The target was the class Ib ribonucleoside-diphosphate reductase assembly flavoprotein NrdI from Bacillota.

Target sequence: MLIVYMSLVGNTRRFVEKLGLPSLEITDHNAFTTVDQPYLMIVPTYEIEVTDIMNDFIETGDNLSYCQGVIGGGNLNFNDLFCFTAKDLAMDYDLPLLHTFEFMGNSHDVEKVKELAKEIEESTSIQRTK

Starting minibinder sequence: PRRREESDEERKIILRIIQKAEQEMADETDEIIALADDDDDDDEDEVIKILRKYSSKKLAKLLKELQ

In silico complex, binder last:
Amino acid sequence: MLIVYMSLVGNTRRFVEKLGLPSLEITDHNAFTTVDQPYLMIVPTYEIEVTDIMNDFIETGDNLSYCQGVIGGGNLNFNDLFCFTAKDLAMDYDLPLLHTFEFMGNSHDVEKVKELAKEIEESTSIQRTK
Amino acid sequence: PRRREESDEERKIILRIIQKAEQEMADETDEIIALADDDDDDDEDEVIKILRKYSSKKLAKLLKELQ
């Protein structure tokens, strides 16, 4: 399962590194890259002017059709704004919000996302099922 | 419904403060992780608790500076 993500201060990058899955970091320089395989989107929580590179990515080519869901990183001190970016992306593009975590996540967060990635691969892999 | 709509300006200010707090605590984040650098997985939950408390203090400080 491919992981497509962005990171500003390193929390999301640390989480993605713990997953040990293939990953693509989105920046200002590659936001219009296309993918041709299923992926999970992992995003931190910032204002749209910071995170709109993820909107650019998901709207490029057929990238939206390959997105299997959104995972959000945030900070519970912000109450109703917790993981707002991930919630908006899921709502705007009609995608499932699969999981949320704080900062760089813990081992439970890592194992949960690995489980979700495996379950989704098994349900979407046509090459393996005849 | 009793739900009040927040102004776009209020929301932008809160999100900018969140970003600034996280950027300012980036060095502290590295230090806190380094202090819990044992191979014990339980330390990750403790790191998150410490970071949450530190973020709360940074947020409070930044909000006062806007006054």
């Amino acid at each position: 399962m491919l992981i497509v993500y962005m990171s500003l201060v390193g929390n999301t990058r640390r989480f993605v590194e713990k997953l040990g899955l293939p990953s693509l970091e989105i920046t200002d320089h590659n936001a219009f890259t296309t993918v041709d395989q299923p992926y999970l989107m992992i995003v931190p929580t910032y204002e749209i002017e910071v995170t709109d590179i993820m909107n650019d990515f998901i709207e490029t080519g057929d990238n939206l059709s390959y997105c299997q869901g959104v995972i959000g990183g945030g900070n519970l001190n912000f109450n109703d704004l917790f993981c707002f970016t991930a919630k908006d992306l899921a709502m705007d593009y009609d995608l499932p919000l699969l999981h949320t975590f704080e900062f760089m996540g813990n081992s439970h967060d890592v194992e949960k996302v690995k489980e979700l990635a495996k379950e989704i691969e098994e349900s979407t892999s046509i090459q393996r099922t005849k | 419904p009793r739900r009040r709509e927040e102004s776009d300006e209020e929301r932008k200010i809160i999100l900018r403060i969140i970003q600034k707090a996280e950027q300012e605590m980036a060095d502290e984040t590295d230090e806190i992780i380094a202090l819990a650098d044992d191979d014990d997985d339980d330390d990750e939950d403790e790191v998150i608790k410490i970071l949450r408390k530190y973020s709360s203090k940074k947020l409070a400080k930044l909000l006062k500076e806007l006054q």

All structures and effects on binding were computed, not measured experimentally.

The first candidate changed the binder by P1G and K61R, with no net effect on predicted binding. Neither position made steady contact with the target before or after, and the starting design remained the incumbent.

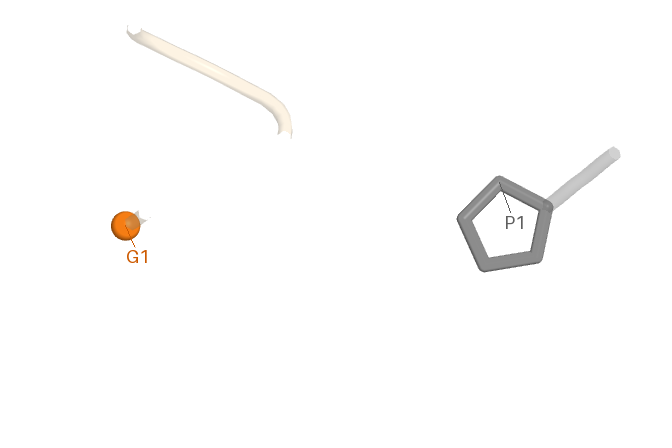
P1G, with no target residue near enough to draw; close-ups show old side chains in gray, new ones in orange and target residues in blue. Dashes in these pictures mark polar contacts in a single prediction; a bond that most other predictions lack is treated as absent in the text.

For I18Q with L51I, the prediction was unaffected binding. Gln18 lay against target Phe78 as isoleucine had, and Ile51 kept leucine's contacts with target Phe103 and Met104. The pair was not retained.

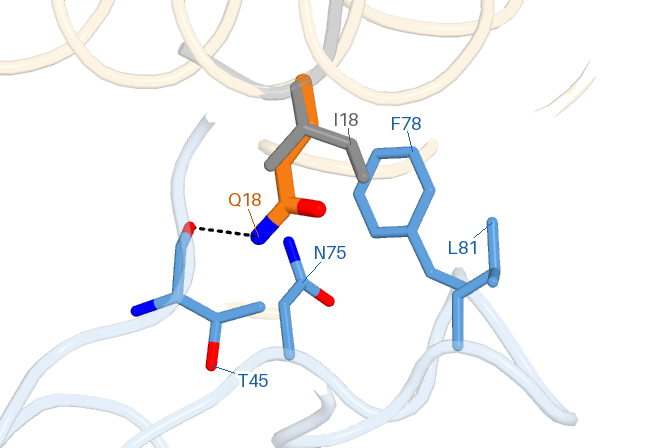
I18Q with target Thr45, Asn75, Phe78 and Leu81.

R4Y with Q19T was a predicted gain for binding and became the incumbent. Gln19 had rested against target Leu8 and Tyr46, whereas Thr19 met Tyr46 and Glu47 and hydrogen-bonded to the Glu47 backbone. A short polar side chain may anchor the helix well here. Binder Tyr4 only grazed target Phe84.

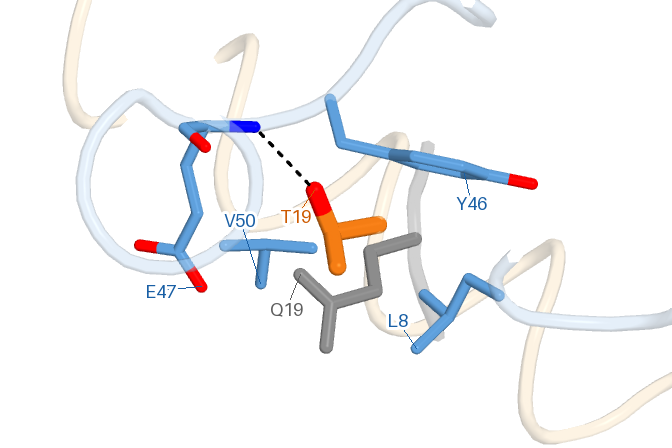
Q19T with target Leu8, Tyr46, Glu47 and Val50.

With Y4E and D30E, modelled binding held steady, and the incumbent stayed. Glu4 had no steady contact, and Glu30 gave up the salt bridge from Asp30 to target Arg14. Both Tyr4 and that bridge seemed dispensable, pointing to Thr19 as the likelier source of the preceding gain.

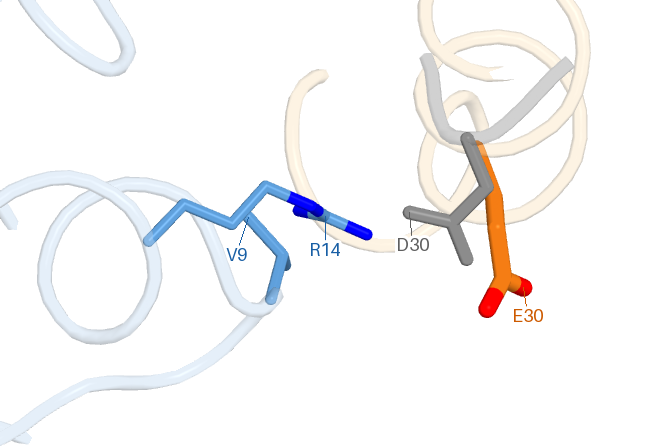
D30E with target Val9 and Arg14.

Changing the binder by P1G and L59K enhanced predicted binding, and both were carried forward. Lys59 preserved leucine's packing against target Phe78 and added a hydrogen bond to the Asn77 backbone. Since P1G had appeared harmless earlier, the benefit probably came from lysine, whose hydrocarbon stem can cover a ring while its amine reaches a carbonyl.

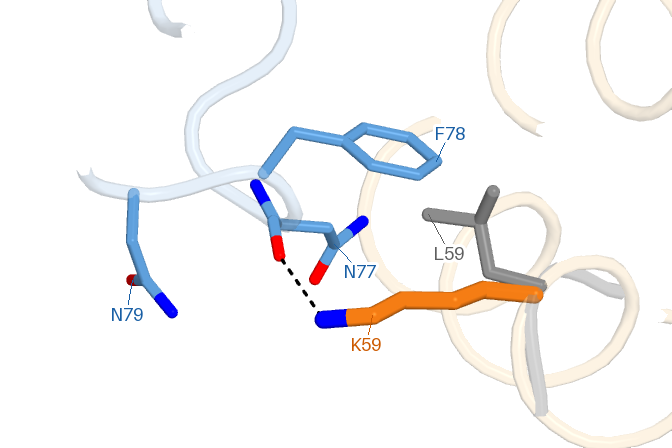
L59K with target Asn77, Phe78 and Asn79.

The result for L51I alone was improved predicted binding, making it the incumbent. Ile51 still contacted target Phe103 and Met104, and binder Arg52 now also lay against Phe103, suggesting a better local fit. The same change had brought no gain when paired with I18Q in the starting design.

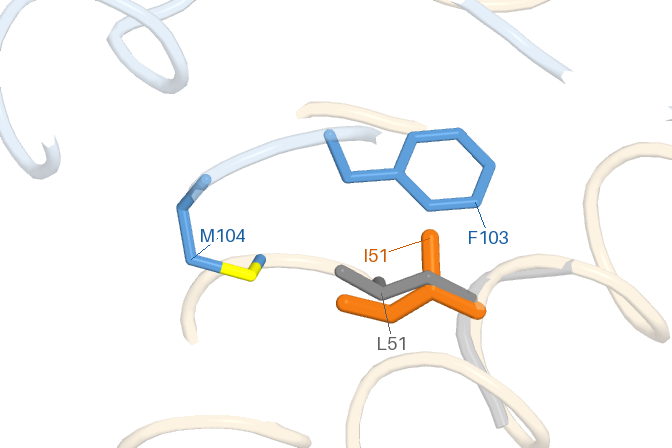
L51I with target Phe103 and Met104.

D30E with I33E was a loss for computed binding and was discarded. The salt bridge to target Arg14 passed from binder position 30 to Glu33, which still touched target Met104, while binder Glu44 lost its bridge to target Lys18. D30E had been tolerated before, so placing a charge at the formerly nonpolar position 33 was the likelier cause.

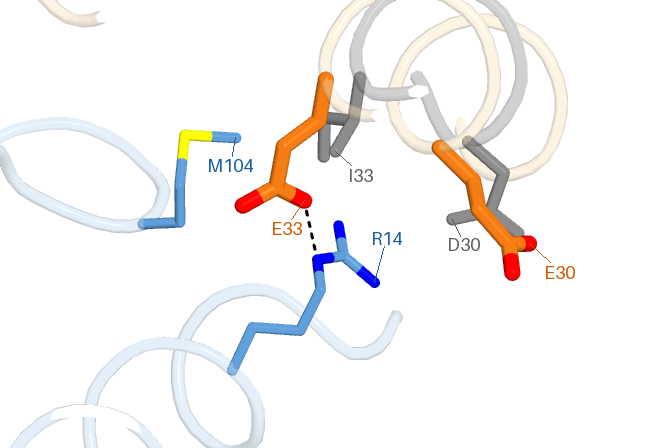
I33E and D30E with target Arg14 and Met104.

With I14L and I18Q, predicted binding improved, giving a new incumbent. Leu14 kept contact with target Leu81 but left Phe78. Gln18 stayed against target Phe78, traded Tyr46 for Thr45 and hydrogen-bonded to the Thr45 backbone. That bond, absent from the earlier Gln18 candidate, may have contributed, although the two changes were not separated.

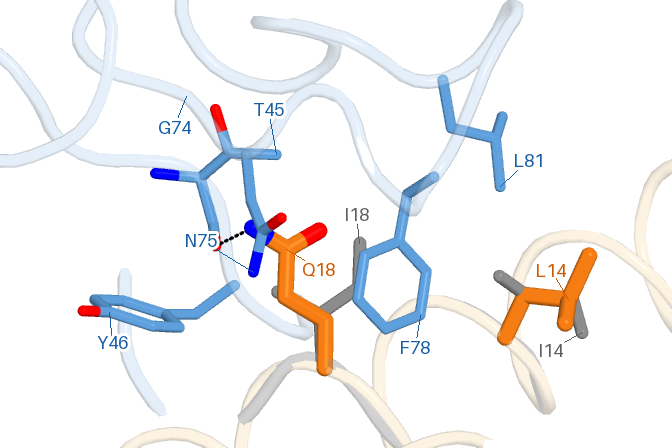
I18Q and I14L with target Thr45, Tyr46, Phe78 and Leu81.

The binder was next changed by L14I and E22Q, which impaired modelled binding and were dropped. Ile14 regained target Phe78, but Gln22, though still against target Tyr46, lost glutamate's hydrogen bonds to Tyr46 and Asn75. A carboxylate may be the better acceptor there, but reverting position 14 could also have been costly.

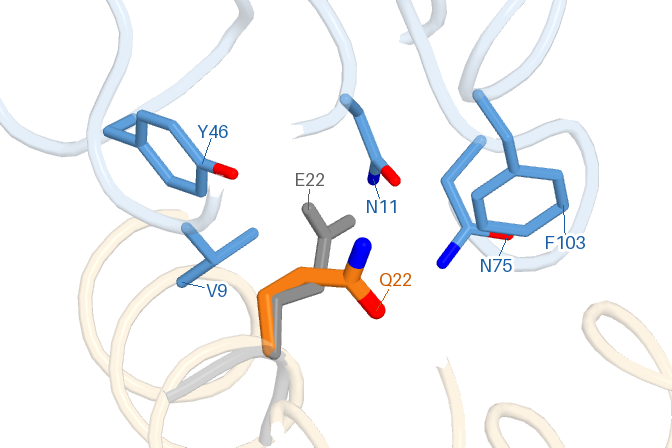
E22Q with target Val9, Asn11, Tyr46, Asn75 and Phe103.

For I51V with S56A, the computed result was unaffected binding, and the incumbent stood. The smaller Val51 kept target Phe103 but lost Met104, which binder Val47 picked up, perhaps in compensation. Position 56 only brushed target Asn77 as either residue.

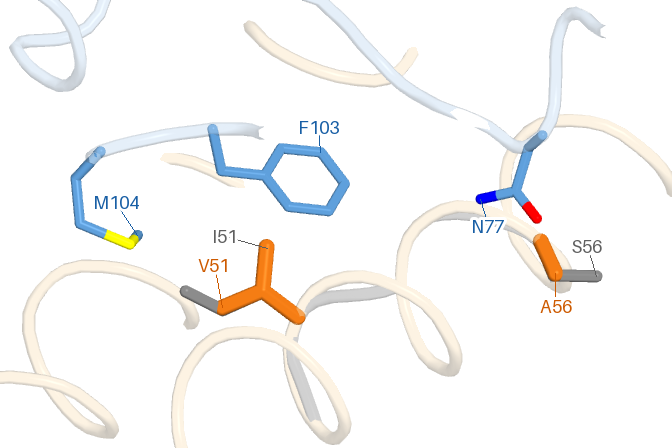
I51V and S56A with target Asn77, Phe103 and Met104.

R3L with I33M was predicted to be binding-neutral and was not adopted. Position 3 had no steady contact in either form. Met33 reproduced isoleucine's packing against target Arg14 and Met104, consistent with a site that accepts different nonpolar shapes.

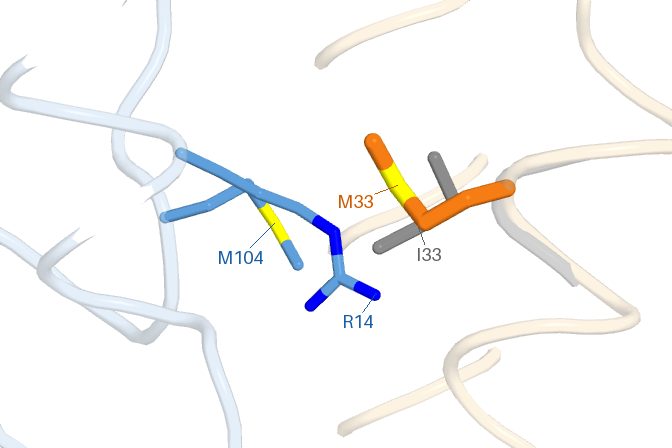
I33M with target Arg14 and Met104.

With I51F, predicted binding weakened, so isoleucine was kept. Phe51 contacted the same target residues, Phe103 and Met104, but Met104 lost binder Ile33 and gained binder Val47. The ring was probably too bulky for a site that had accommodated leucine, isoleucine and valine.

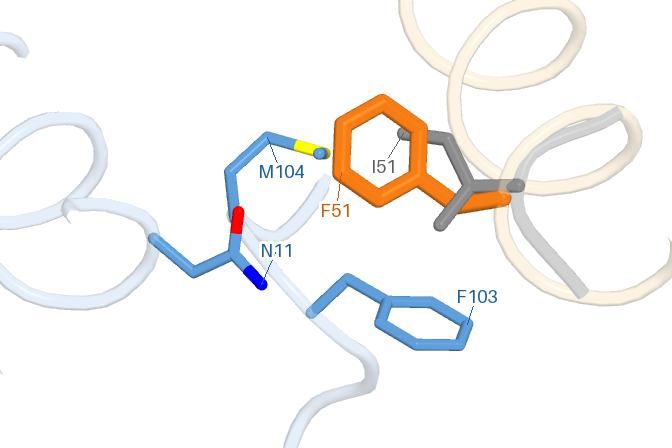
I51F with target Asn11, Phe103 and Met104.

The changes I48M and R52K impaired predicted binding and were set aside. Lys52 retained arginine's contacts, including the salt bridge to target Glu102, whereas Met48 lost target Gly105. Binder Glu44 and Asp45 also lost their respective polar links to target Lys18 and Asn106. Methionine may have unsettled this stretch of helix, although a cost from lysine could not be excluded.

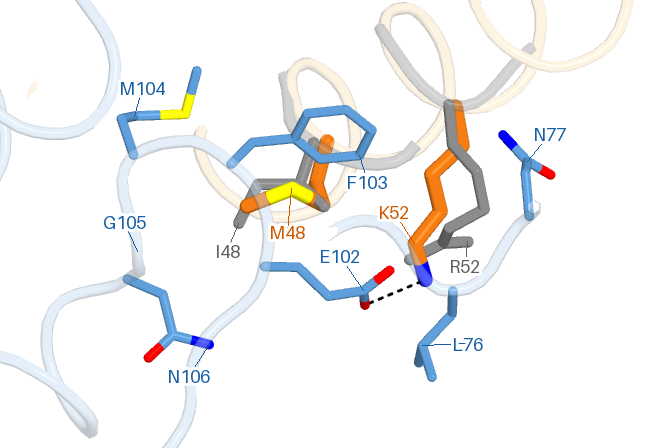
I48M and R52K with target Asn77, Glu102, Phe103, Gly105 and Asn106.

For Q18D with E44D, the prediction was far poorer binding, and the incumbent was kept. The candidate could not be placed reliably on the target, leaving no new contacts to interpret. Gln18 had bonded to the target's Thr45 backbone, and Glu44 to target Lys18 and the Ser107 backbone. Aspartate may have been too short at either site, and it cannot donate a hydrogen bond as glutamine can.

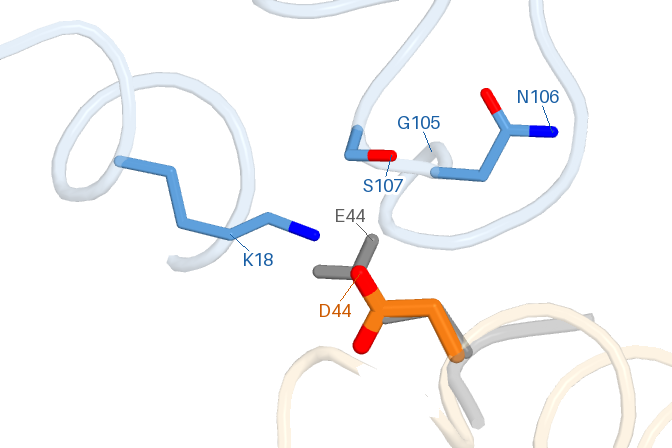
E44D with target Lys18, Gly105, Asn106 and Ser107.

E22K with S55V was a large loss for predicted binding and was rejected. No dependable model of the complex emerged. In the incumbent, Glu22 and Ser55 both hydrogen-bonded to target Asn75, and Glu22 also to target Tyr46. Reversing a charge and removing a hydroxyl plausibly dismantled this network.

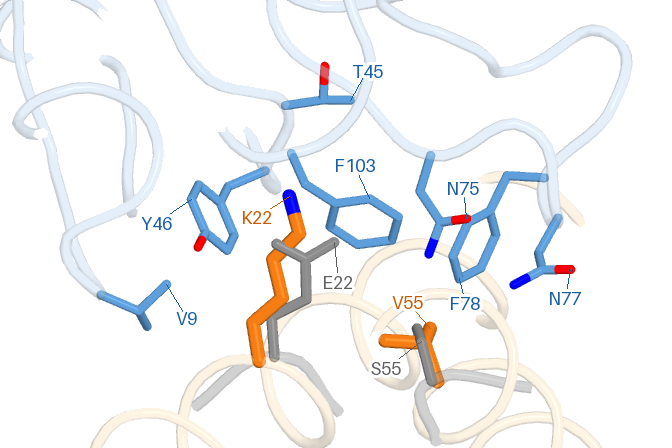
E22K and S55V with target Tyr46, Asn75, Asn77, Phe78 and Phe103.

With L15G and E44R, modelled binding weakened sharply, and neither was kept. Leu15 had nestled against target Tyr46, Glu47 and Phe84, whereas glycine, which also tends to destabilize helices, only skimmed the latter two. Arg44 put a positive charge beside target Lys18 in place of a salt bridge. Lost packing and repulsion could each have contributed.

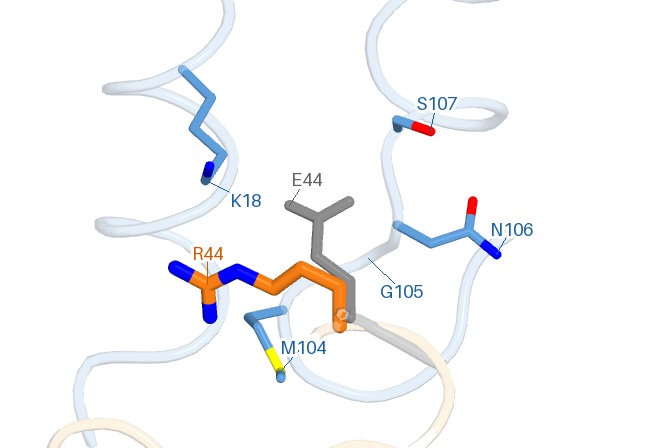
E44R with target Lys18, Met104, Gly105, Asn106 and Ser107.

Changing the binder by I51V and R52V impaired computed binding, leaving the incumbent in place. Val51 again lost target Met104. Val52 kept its backbone hydrogen bond to target Asn77 and its contact with Phe103, but could not form a salt bridge with Glu102. As I51V had been tolerated earlier, the missing bridge was the likelier explanation.

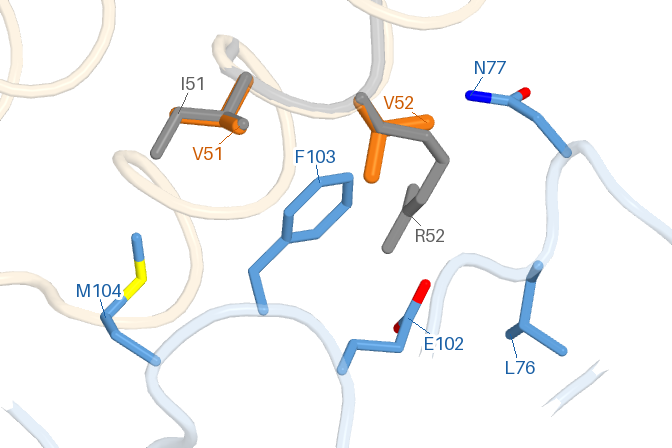
R52V and I51V with target Asn77, Glu102, Phe103 and Met104.

The best design overall was the eighth candidate, which carried P1G, R4Y, I14L, I18Q, Q19T, L51I and L59K. It was predicted to bind far better than the starting design, with a confidently modelled interface.

Final sequence: GRRYEESDEERKILLRIQTKAEQEMADETDEIIALADDDDDDDEDEVIKIIRKYSSKKKAKLLKELQ

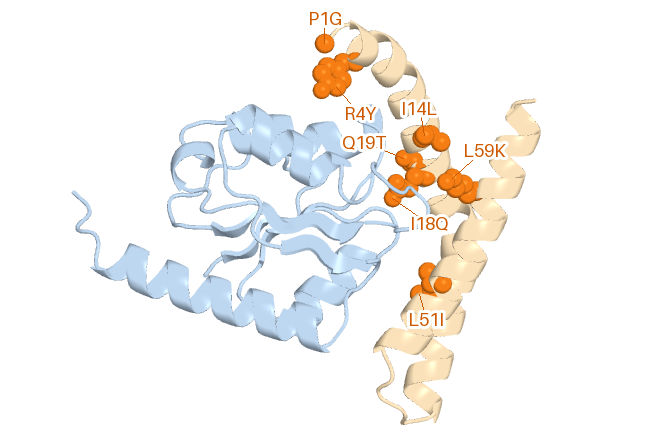
The final complex, with the target in pale blue, the binder in pale orange and side chains that differ from the start as orange spheres.

Overall, the predictions favored a binder that covered the target's nonpolar side chains while hydrogen-bonding to the backbone beside them. On the first helix, this meant aliphatic Leu14 and Leu15 against target Leu81, Tyr46 and Phe84, with neutral polar Gln18 and Thr19 reaching the backbone of target Thr45 and Glu47. An acceptor such as Glu22 suited target Tyr46 and Asn75, and isoleucine or methionine at position 33 suited target Arg14 and Met104.

On the second helix, the favored residues were acidic Glu44 opposite target Lys18, branched aliphatic Ile48 and Ile51 around target Phe103, and basic Arg52 opposite target Glu102. Ser55 supplied a hydroxyl for target Asn75, and Lys59 spanned target Phe78 and the Asn77 backbone. The predictions argued directly against aromatic bulk at binder position 51. Less certainly, because these changes came in pairs, they disfavored glycine at 15, aspartate at 18 or 44, loss of the acid at 22 or 44, glutamate at 33, methionine at 48, and valine at 52 or 55.